Nanobody variants against a Bacteroidota DUF4286 protein

Our target is a DUF4286 domain-containing protein from Bacteroidota.

Target sequence: MSKILYNVTVKIDHDVHEDWLRWMRRVHIPAIMETGMFIEHRISRLLGTDESDGFTYSIQYLSPNMTTYQLYQEKHAYLLQKDHQDRYKGKFVAFRTLMKVL

Starting nanobody, numbered sequentially along the chain: EVQLVESGGGLVQPGGSLRLSCAASGFDFDYYAMSWVRQAPGKGLEWVATIGSNGRGSDYVDSVKGRFTISRDNAKKSLYLQMNSLRAEDTAVYYCAKGVARANPGGYRGQGTLVTVSS

Here is the predicted structure of the unmutated complex.
Amino acid sequence: MSKILYNVTVKIDHDVHEDWLRWMRRVHIPAIMETGMFIEHRISRLLGTDESDGFTYSIQYLSPNMTTYQLYQEKHAYLLQKDHQDRYKGKFVAFRTLMKVL
Amino acid sequence: EVQLVESGGGLVQPGGSLRLSCAASGFDFDYYAMSWVRQAPGKGLEWVATIGSNGRGSDYVDSVKGRFTISRDNAKKSLYLQMNSLRAEDTAVYYCAKGVARANPGGYRGQGTLVTVSS
């Protein structure tokens, strides 16, 4: 079965950027990994983007297969996404891309 | 060191109410989601509820929805579970747990507080 790469692209406003990055690395990404639904993660800052109103990051999570990713969405994603939303409401935009690893 | 101390358990009749408390120390409480998990006599651990780090988002196991309310006070580093309309099947040791705990209810937790619902 093919692995699934779940990518979340986040543009985060300058004024909360340092707090957001610290919270992402200390708390949020570990919480997502603790679900057991992903085997690897990577956070990267995008280069060459318009940074006039924020910085853009890619957070990638590698799931062993589509079934495991779907279980993450069914049982875990809502509360984790809501925690981020409620903490940084109005300070970010996010875009999600789901990819099959060849 | 992370410490979680539960209290507020006791004996209650079906239909009654209890409020559980958890005092937390040794970590940045307001950075983490917090959960309640429970273990009924002779059973495994069951996730009950989770509340987001700022206290705004929450989720519950289906069997307690509408009856239990999770809340937190970040200034007091405390987590609460208001349990209403208690049933015999709610009898369990209740544990305060750091984190979301839904996929891994056996993670870090305190010593627990016993709730017995008996007619």

All structures and binding effects here are computed predictions, and experiments might tell a different story.

We begin with glutamine in place of Ala103, in the binder's CDR3, and predicted binding is reduced. The alanine only grazes the target's Thr35 and His76. With glutamine, the binder cannot be placed reliably on the target, so we can only suspect that the longer side chain lacks room. The starting sequence remains the parent, the best design so far, against which we judge a new variant.

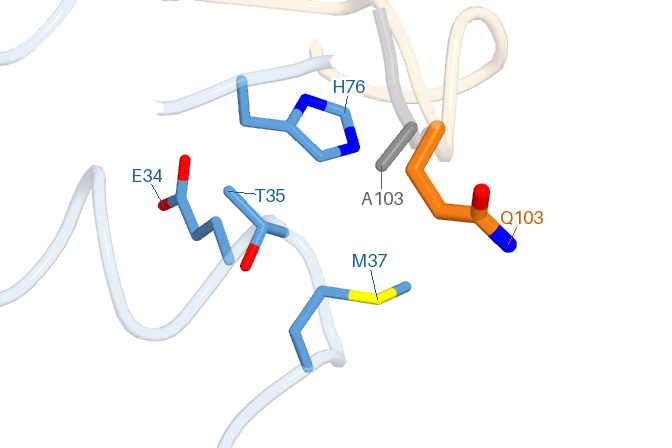
Glutamine (orange) in place of Ala103 (gray), laid onto the parent's pose, with target residues Glu34, Thr35, Met37 and His76 in blue. Here and below, any dashes link polar atoms that lie close in one sampled model; the discussion ignores those that don't recur across predictions.

Isoleucine in place of Ser53, in CDR2, gives a far poorer predicted binder. The serine hydrogen bonds to the target's Asp83 through both its backbone and its side chain. The variant's binding geometry is uncertain, but isoleucine is bulkier and has no hydroxyl to offer a carboxylate, and either difference could matter.

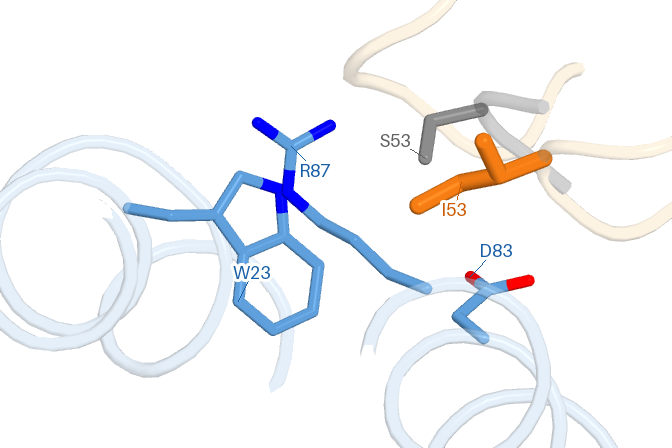
Isoleucine in place of Ser53, with the target's Trp23, Asp83 and Arg87.

Phenylalanine in place of Asp59, also in CDR2, is expected to hurt. The aspartate rests against the target's Leu79, and you might think an aromatic ring would suit a leucine better. We get no dependable structure for this variant, however, and the contacts leave the result unexplained.

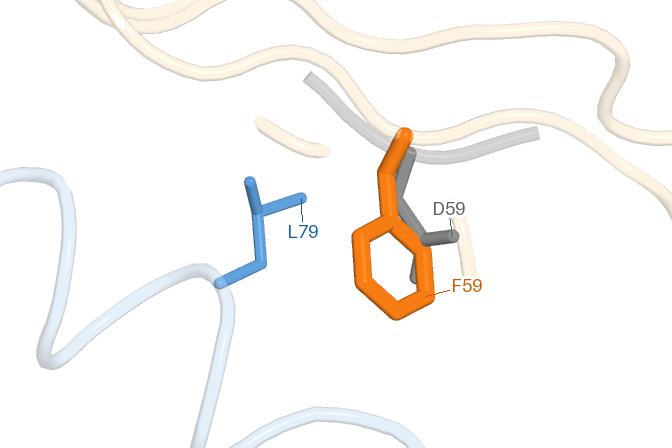
Phenylalanine in place of Asp59, with the target's Leu79.

With serine in place of Arg56, in the same loop, predicted binding is improved. The arginine lies against the target's Asp86, but it also brings a positive charge near the target's Lys89. Serine removes that charge and hydrogen bonds to Asp86, so the gain plausibly comes from less repulsion together with a well-placed hydroxyl. This variant becomes the parent.

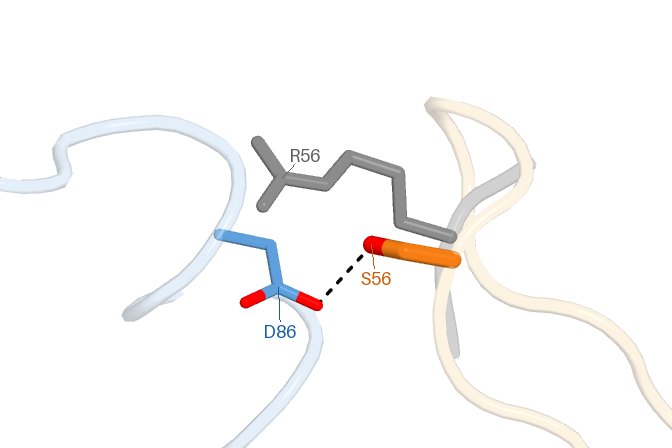
Serine in place of Arg56, with the target's Asp86.

Now consider threonine in place of Ser53. The calculation strongly disfavors it. Threonine keeps a hydroxyl like the one serine presents to the target's Asp83 and adds just a methyl group, yet no trustworthy complex emerges. A reasonable inference is that this position tolerates branching near the backbone poorly, since threonine shares that feature with isoleucine.

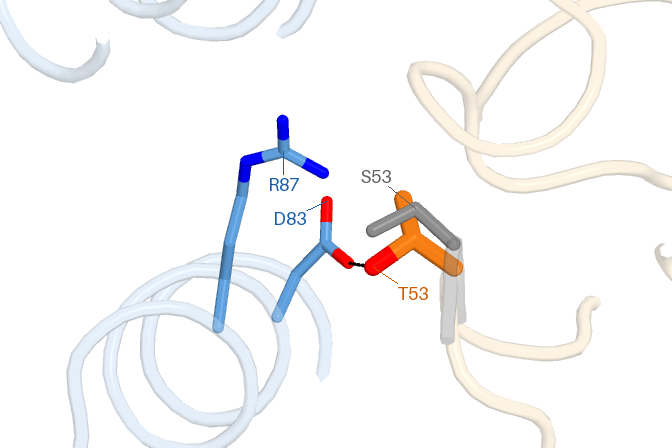
Threonine in place of Ser53, with the target's Asp83 and Arg87.

Over in CDR1, threonine in place of Tyr31 greatly reduces predicted binding. In the parent, the tyrosine nestles among the target's Arg22, Trp23, Val27 and Arg87, hydrogen bonds to Asp19 and Arg22, and makes a backbone hydrogen bond to Trp23. We cannot say how the variant sits, but threonine is probably too short to cover that surface or reach the same polar partners.

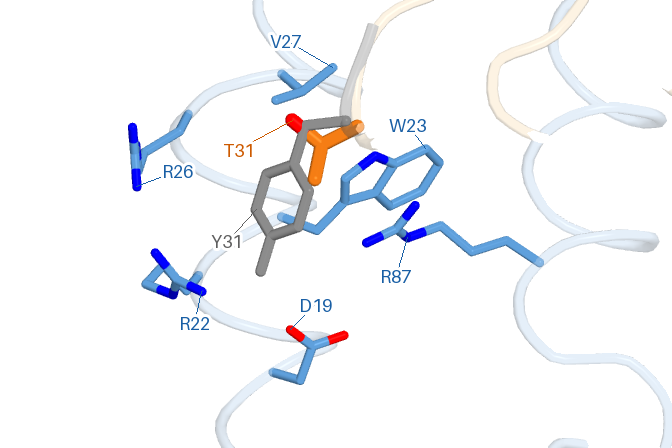
Threonine in place of Tyr31, laid onto the parent's pose, with the target's Asp19, Arg22, Trp23, Arg26, Val27 and Arg87.

Glycine in place of Ala103 makes a poorer predicted binder. In the current parent, the alanine sits against the target's Thr35, whereas glycine only brushes His76. The binder's Val100 gains contact with the target's Leu80, apparently without making up the difference. Taken with the glutamine result, this suggests that a methyl group is about the size this spot accommodates.

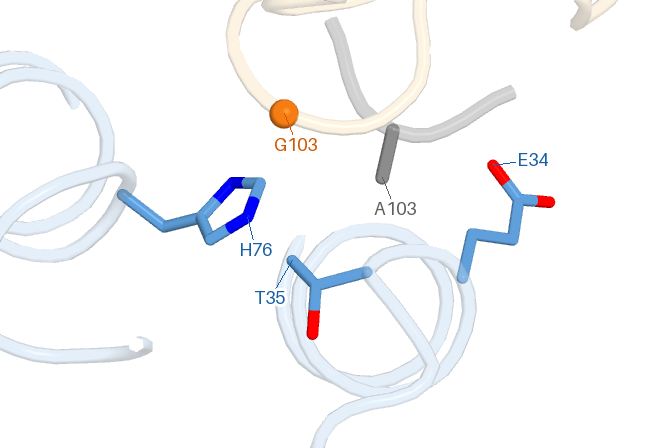
Glycine in place of Ala103, with the target's Glu34, Thr35 and His76.

Back in CDR2, tyrosine in place of Gly57 is disfavored by the calculation. Glycine has only glancing contact with the target's Leu79, Lys82 and Asp86, and the new ring does settle against Lys82. But the binder's Thr50 loses its packing with the target's Leu79, and its Ser53 loses the hydrogen bonds to Asp83. The large side chain seems to gain its contact by displacing its neighbors.

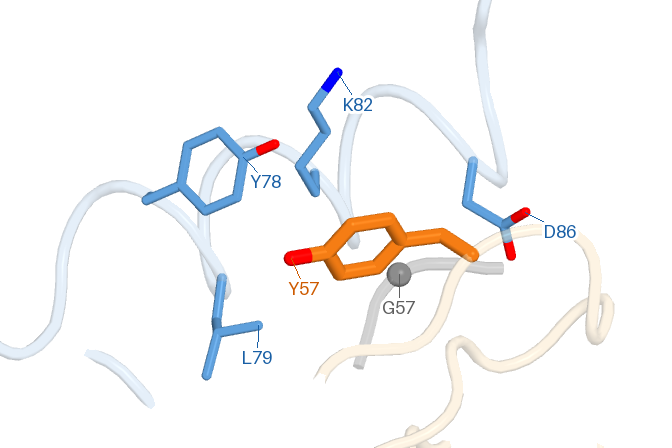
Tyrosine in place of Gly57, with the target's Tyr78, Leu79, Lys82 and Asp86.

Arginine in place of Tyr32, in CDR1, is expected to hurt a great deal. The tyrosine leans on the target's Val27, while the arginine variant has no well-defined placement. A flexible, charged side chain is likely a poor substitute for a ring on this nonpolar patch.

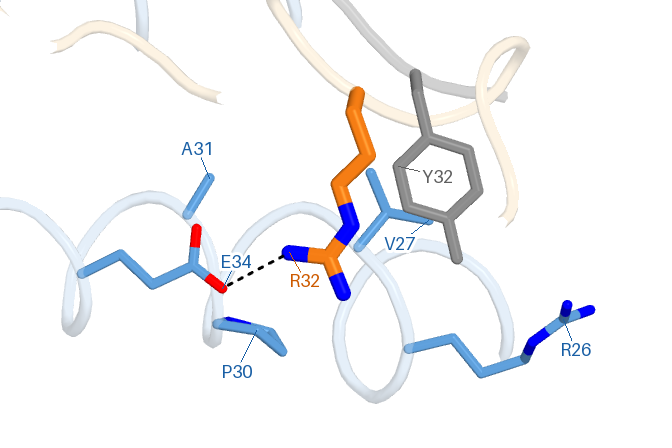
Arginine in place of Tyr32, with the target's Arg26, Val27, Pro30, Ala31 and Glu34.

Threonine in place of Asn54, in CDR2, gives a far better predicted binder. Asparagine hydrogen bonds to the backbone of the target's Asp86. Threonine gives up that bond and fits against both Asp86 and Arg87, which suggests that compact packing on this helix is worth more than the polar contact. We carry Thr54 forward alongside Ser56.

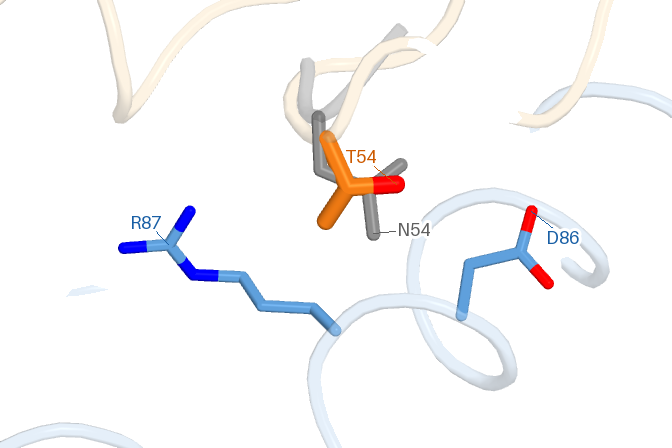
Threonine in place of Asn54, with the target's Asp86 and Arg87.

Here two mutations come together, phenylalanine in place of Ser53 and, in CDR3, alanine in place of Val100. Predicted binding is sharply reduced. In the new parent, Ser53 hydrogen bonds to the target's Arg87 as well as Asp83, while Val100 hardly reaches the target's Leu80. Losing the serine is the likelier cause, but the variant's structure is unreliable and we cannot separate the two effects.

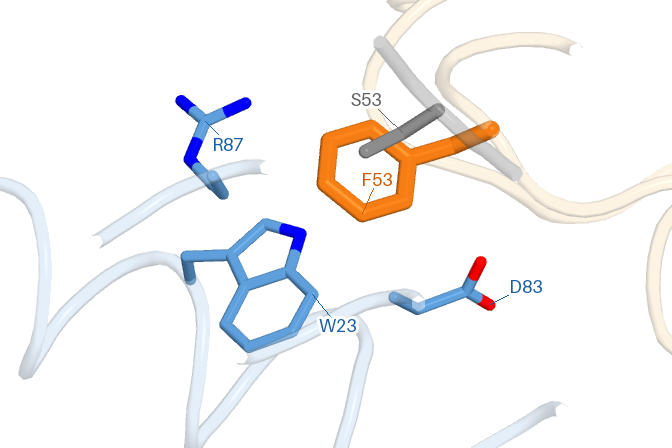
Phenylalanine in place of Ser53, with the target's Trp23, Asp83 and Arg87.

Aspartate in place of Tyr32, paired with threonine in place of Ser53, is heavily disfavored by the calculation. Threonine keeps the hydrogen bonds to the target's Asp83 but loses the one to Arg87. The new aspartate scarcely meets the target's Val27, and the salt bridge from the binder's Asp28 to the target's Arg26 disappears. Threonine alone is already costly in an earlier parent, so the aspartate's share is unclear.

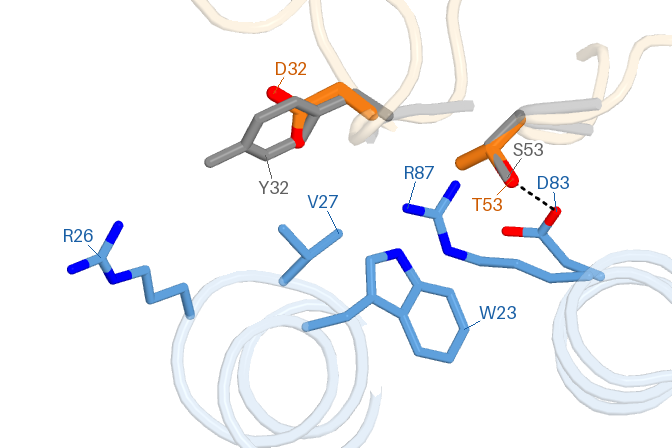
Threonine in place of Ser53 and aspartate in place of Tyr32, with the target's Trp23, Arg26, Val27, Asp83 and Arg87.

What about isoleucine in place of Ser53 in this parent? Again we get a much poorer predicted binder. Isoleucine keeps the backbone hydrogen bond to the target's Asp83, but replaces serine's side-chain bonds to Asp83 and Arg87 with packing. The binder's Thr54 gains a hydrogen bond to the target's Asp86 while losing contact with Arg87, and the binder's Asp30 loses its backbone bond to that same arginine. Nonpolar bulk appears to unsettle the polar network here.

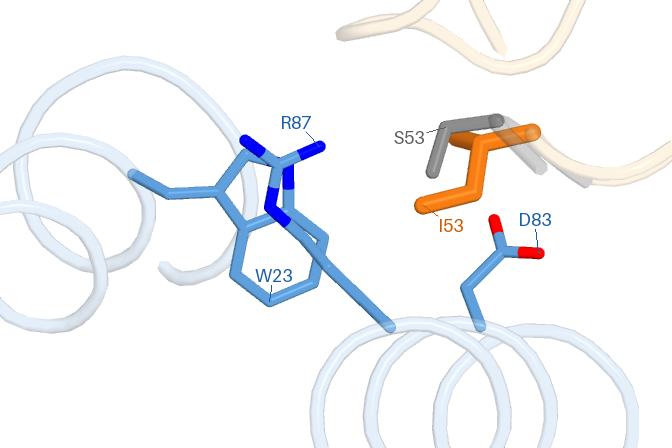
Isoleucine in place of Ser53, shown beside the target's Trp23, Asp83 and Arg87.

Histidine in place of Gly52 with lysine in place of Thr54, both in CDR2, is expected to hurt badly. The glycine just skims the target's Asp83, and the threonine lies against Asp86 and Arg87. No convincing arrangement is found for the variant. Both new side chains are larger, so crowding is plausible, though we cannot assign it to either one.

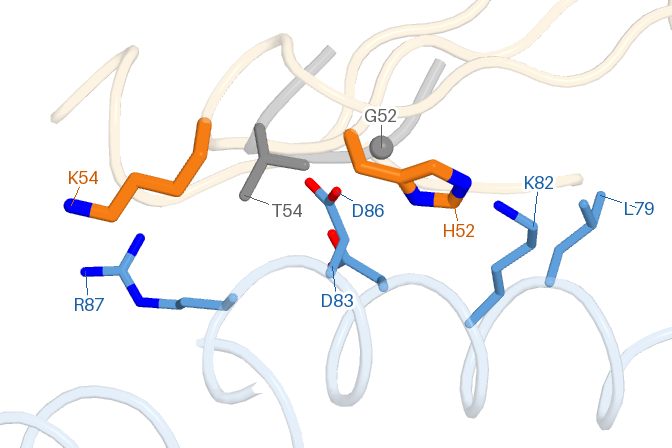
Histidine in place of Gly52 and lysine in place of Thr54, with the target's Leu79, Lys82, Asp83, Asp86 and Arg87.

Glutamate in place of Asp28, in CDR1, together with serine in place of Gly57, is expected to help. Glutamate preserves the salt bridge to the target's Arg26. Where glycine makes only faint contact, serine packs against the target's Lys82 and hydrogen bonds to Asp86. Those added contacts may explain the gain, but neither mutation is tested alone. Both go into the parent.

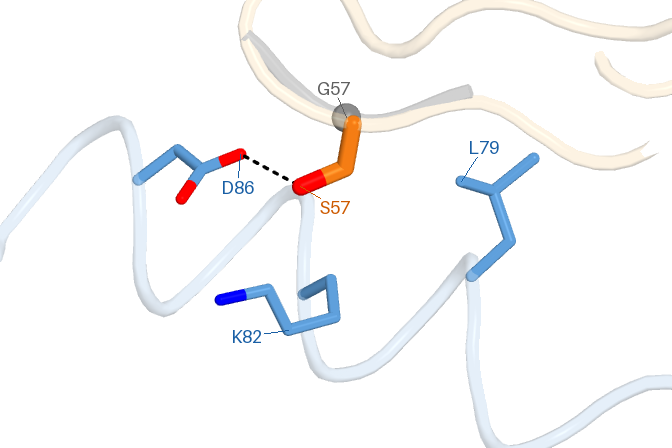
Serine in place of Gly57, with the target's Leu79, Lys82 and Asp86.

With arginine in place of Tyr31 and aspartate in place of Ser57, predicted binding is greatly reduced. The parent's tyrosine hydrogen bonds to the target's Asp19 and covers Trp23, Val27 and Arg87, while its serine bonds to the target's Asp86. The new contacts are too uncertain to read. Either mutation could bring like charges together, arginine near Arg87 or aspartate near Asp86.

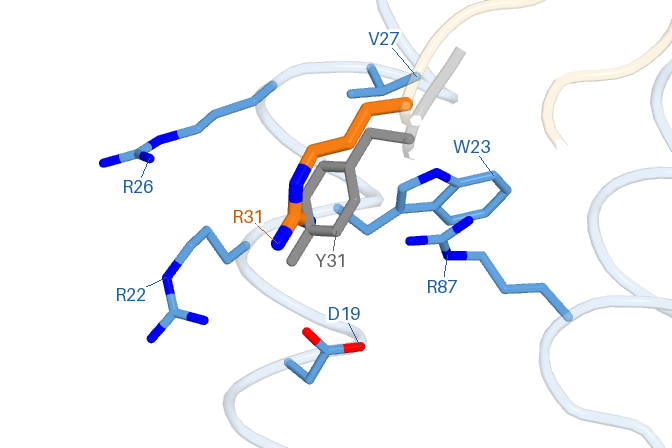
Arginine in place of Tyr31, with the target's Asp19, Arg22, Trp23, Arg26, Val27 and Arg87.

Lysine in place of Ala33, in CDR1, is strongly disfavored by the calculation. The alanine lies just within reach of the target's Asp83, so you could imagine lysine forming a salt bridge. The variant yields no credible bound structure, though, perhaps because there is no space for so long a side chain.

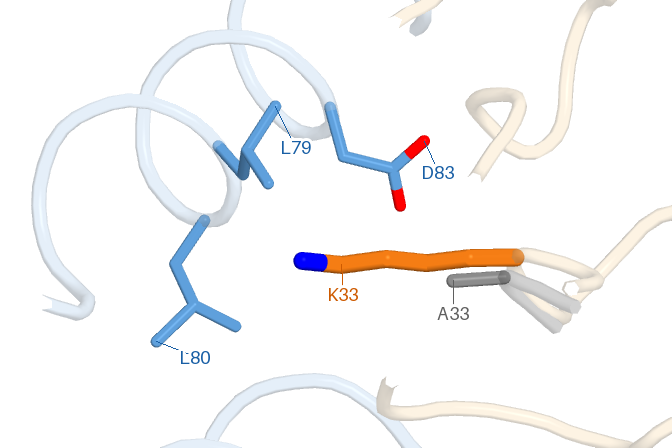
Lysine in place of Ala33, with the target's Leu79, Leu80 and Asp83.

Serine in place of Thr54 plus threonine in place of Ser58, both in CDR2, gives a poorer predicted binder. Position 54 goes from packing against the target's Asp86 and Arg87 to merely brushing Asp83 and Asp86. Position 58 has only marginal contact with the target's Leu79 either way. That points toward the missing methyl group at 54, although the pair does not isolate it.

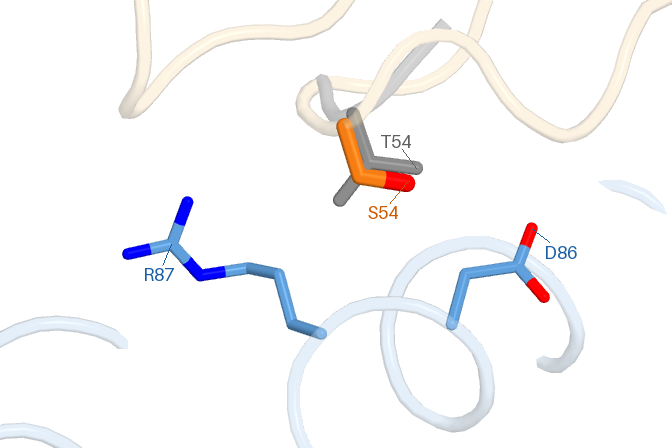
Serine in place of Thr54, with the target's Asp86 and Arg87.

The best design of the series therefore carries Glu28, Thr54, Ser56 and Ser57. It is a far better predicted binder than the start, and its interface is modelled with confidence.

Final sequence: EVQLVESGGGLVQPGGSLRLSCAASGFEFDYYAMSWVRQAPGKGLEWVATIGSTGSSSDYVDSVKGRFTISRDNAKKSLYLQMNSLRAEDTAVYYCAKGVARANPGGYRGQGTLVTVSS

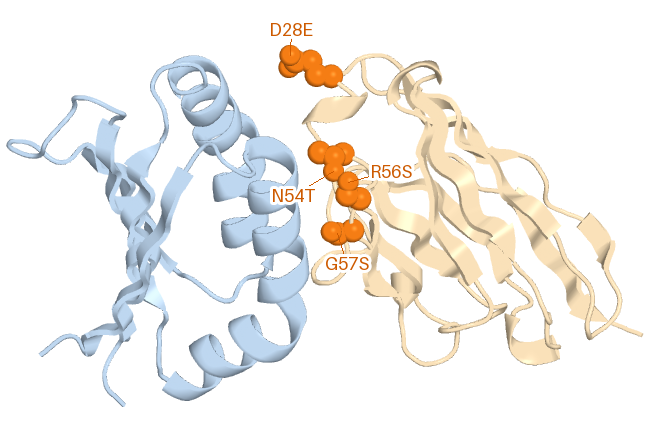
The whole final complex, with the target in pale blue, the binder in pale orange and the side chains that differ from the start as orange spheres.

So what does this target want from a binder? In CDR1, the predictions favor tyrosine at 31, covering the target's Trp23, Val27 and Arg87 and hydrogen bonding to Asp19, and tyrosine at 32 against Val27. The best design also keeps an acidic side chain at 28, paired with the target's Arg26, and a backbone hydrogen bond from its Asp30 to the target's Arg87.

In CDR2, they favor small hydroxyl-bearing side chains along the target helix that carries Lys82, Asp83, Asp86 and Arg87. That means serine at 53, threonine at 54, serine at 56 and, on the evidence of a paired mutation, serine at 57. Serine and threonine are not interchangeable here, and every variant that replaces Ser53 is a far poorer predicted binder. Around this core, the binder's Thr50 meets the target's Leu79, its Arg102 hydrogen bonds to the backbone of the target's Lys75, and its small Ala103 fits against the target's Thr35.

The predictions argue against giving up either tyrosine, against arginine at 56 near the target's Lys89, and against large side chains at 33, 53, 57 and 103, or phenylalanine at 59. They favor modest additions that leave the hydrogen bonds around the target's Asp83 and Arg87 intact.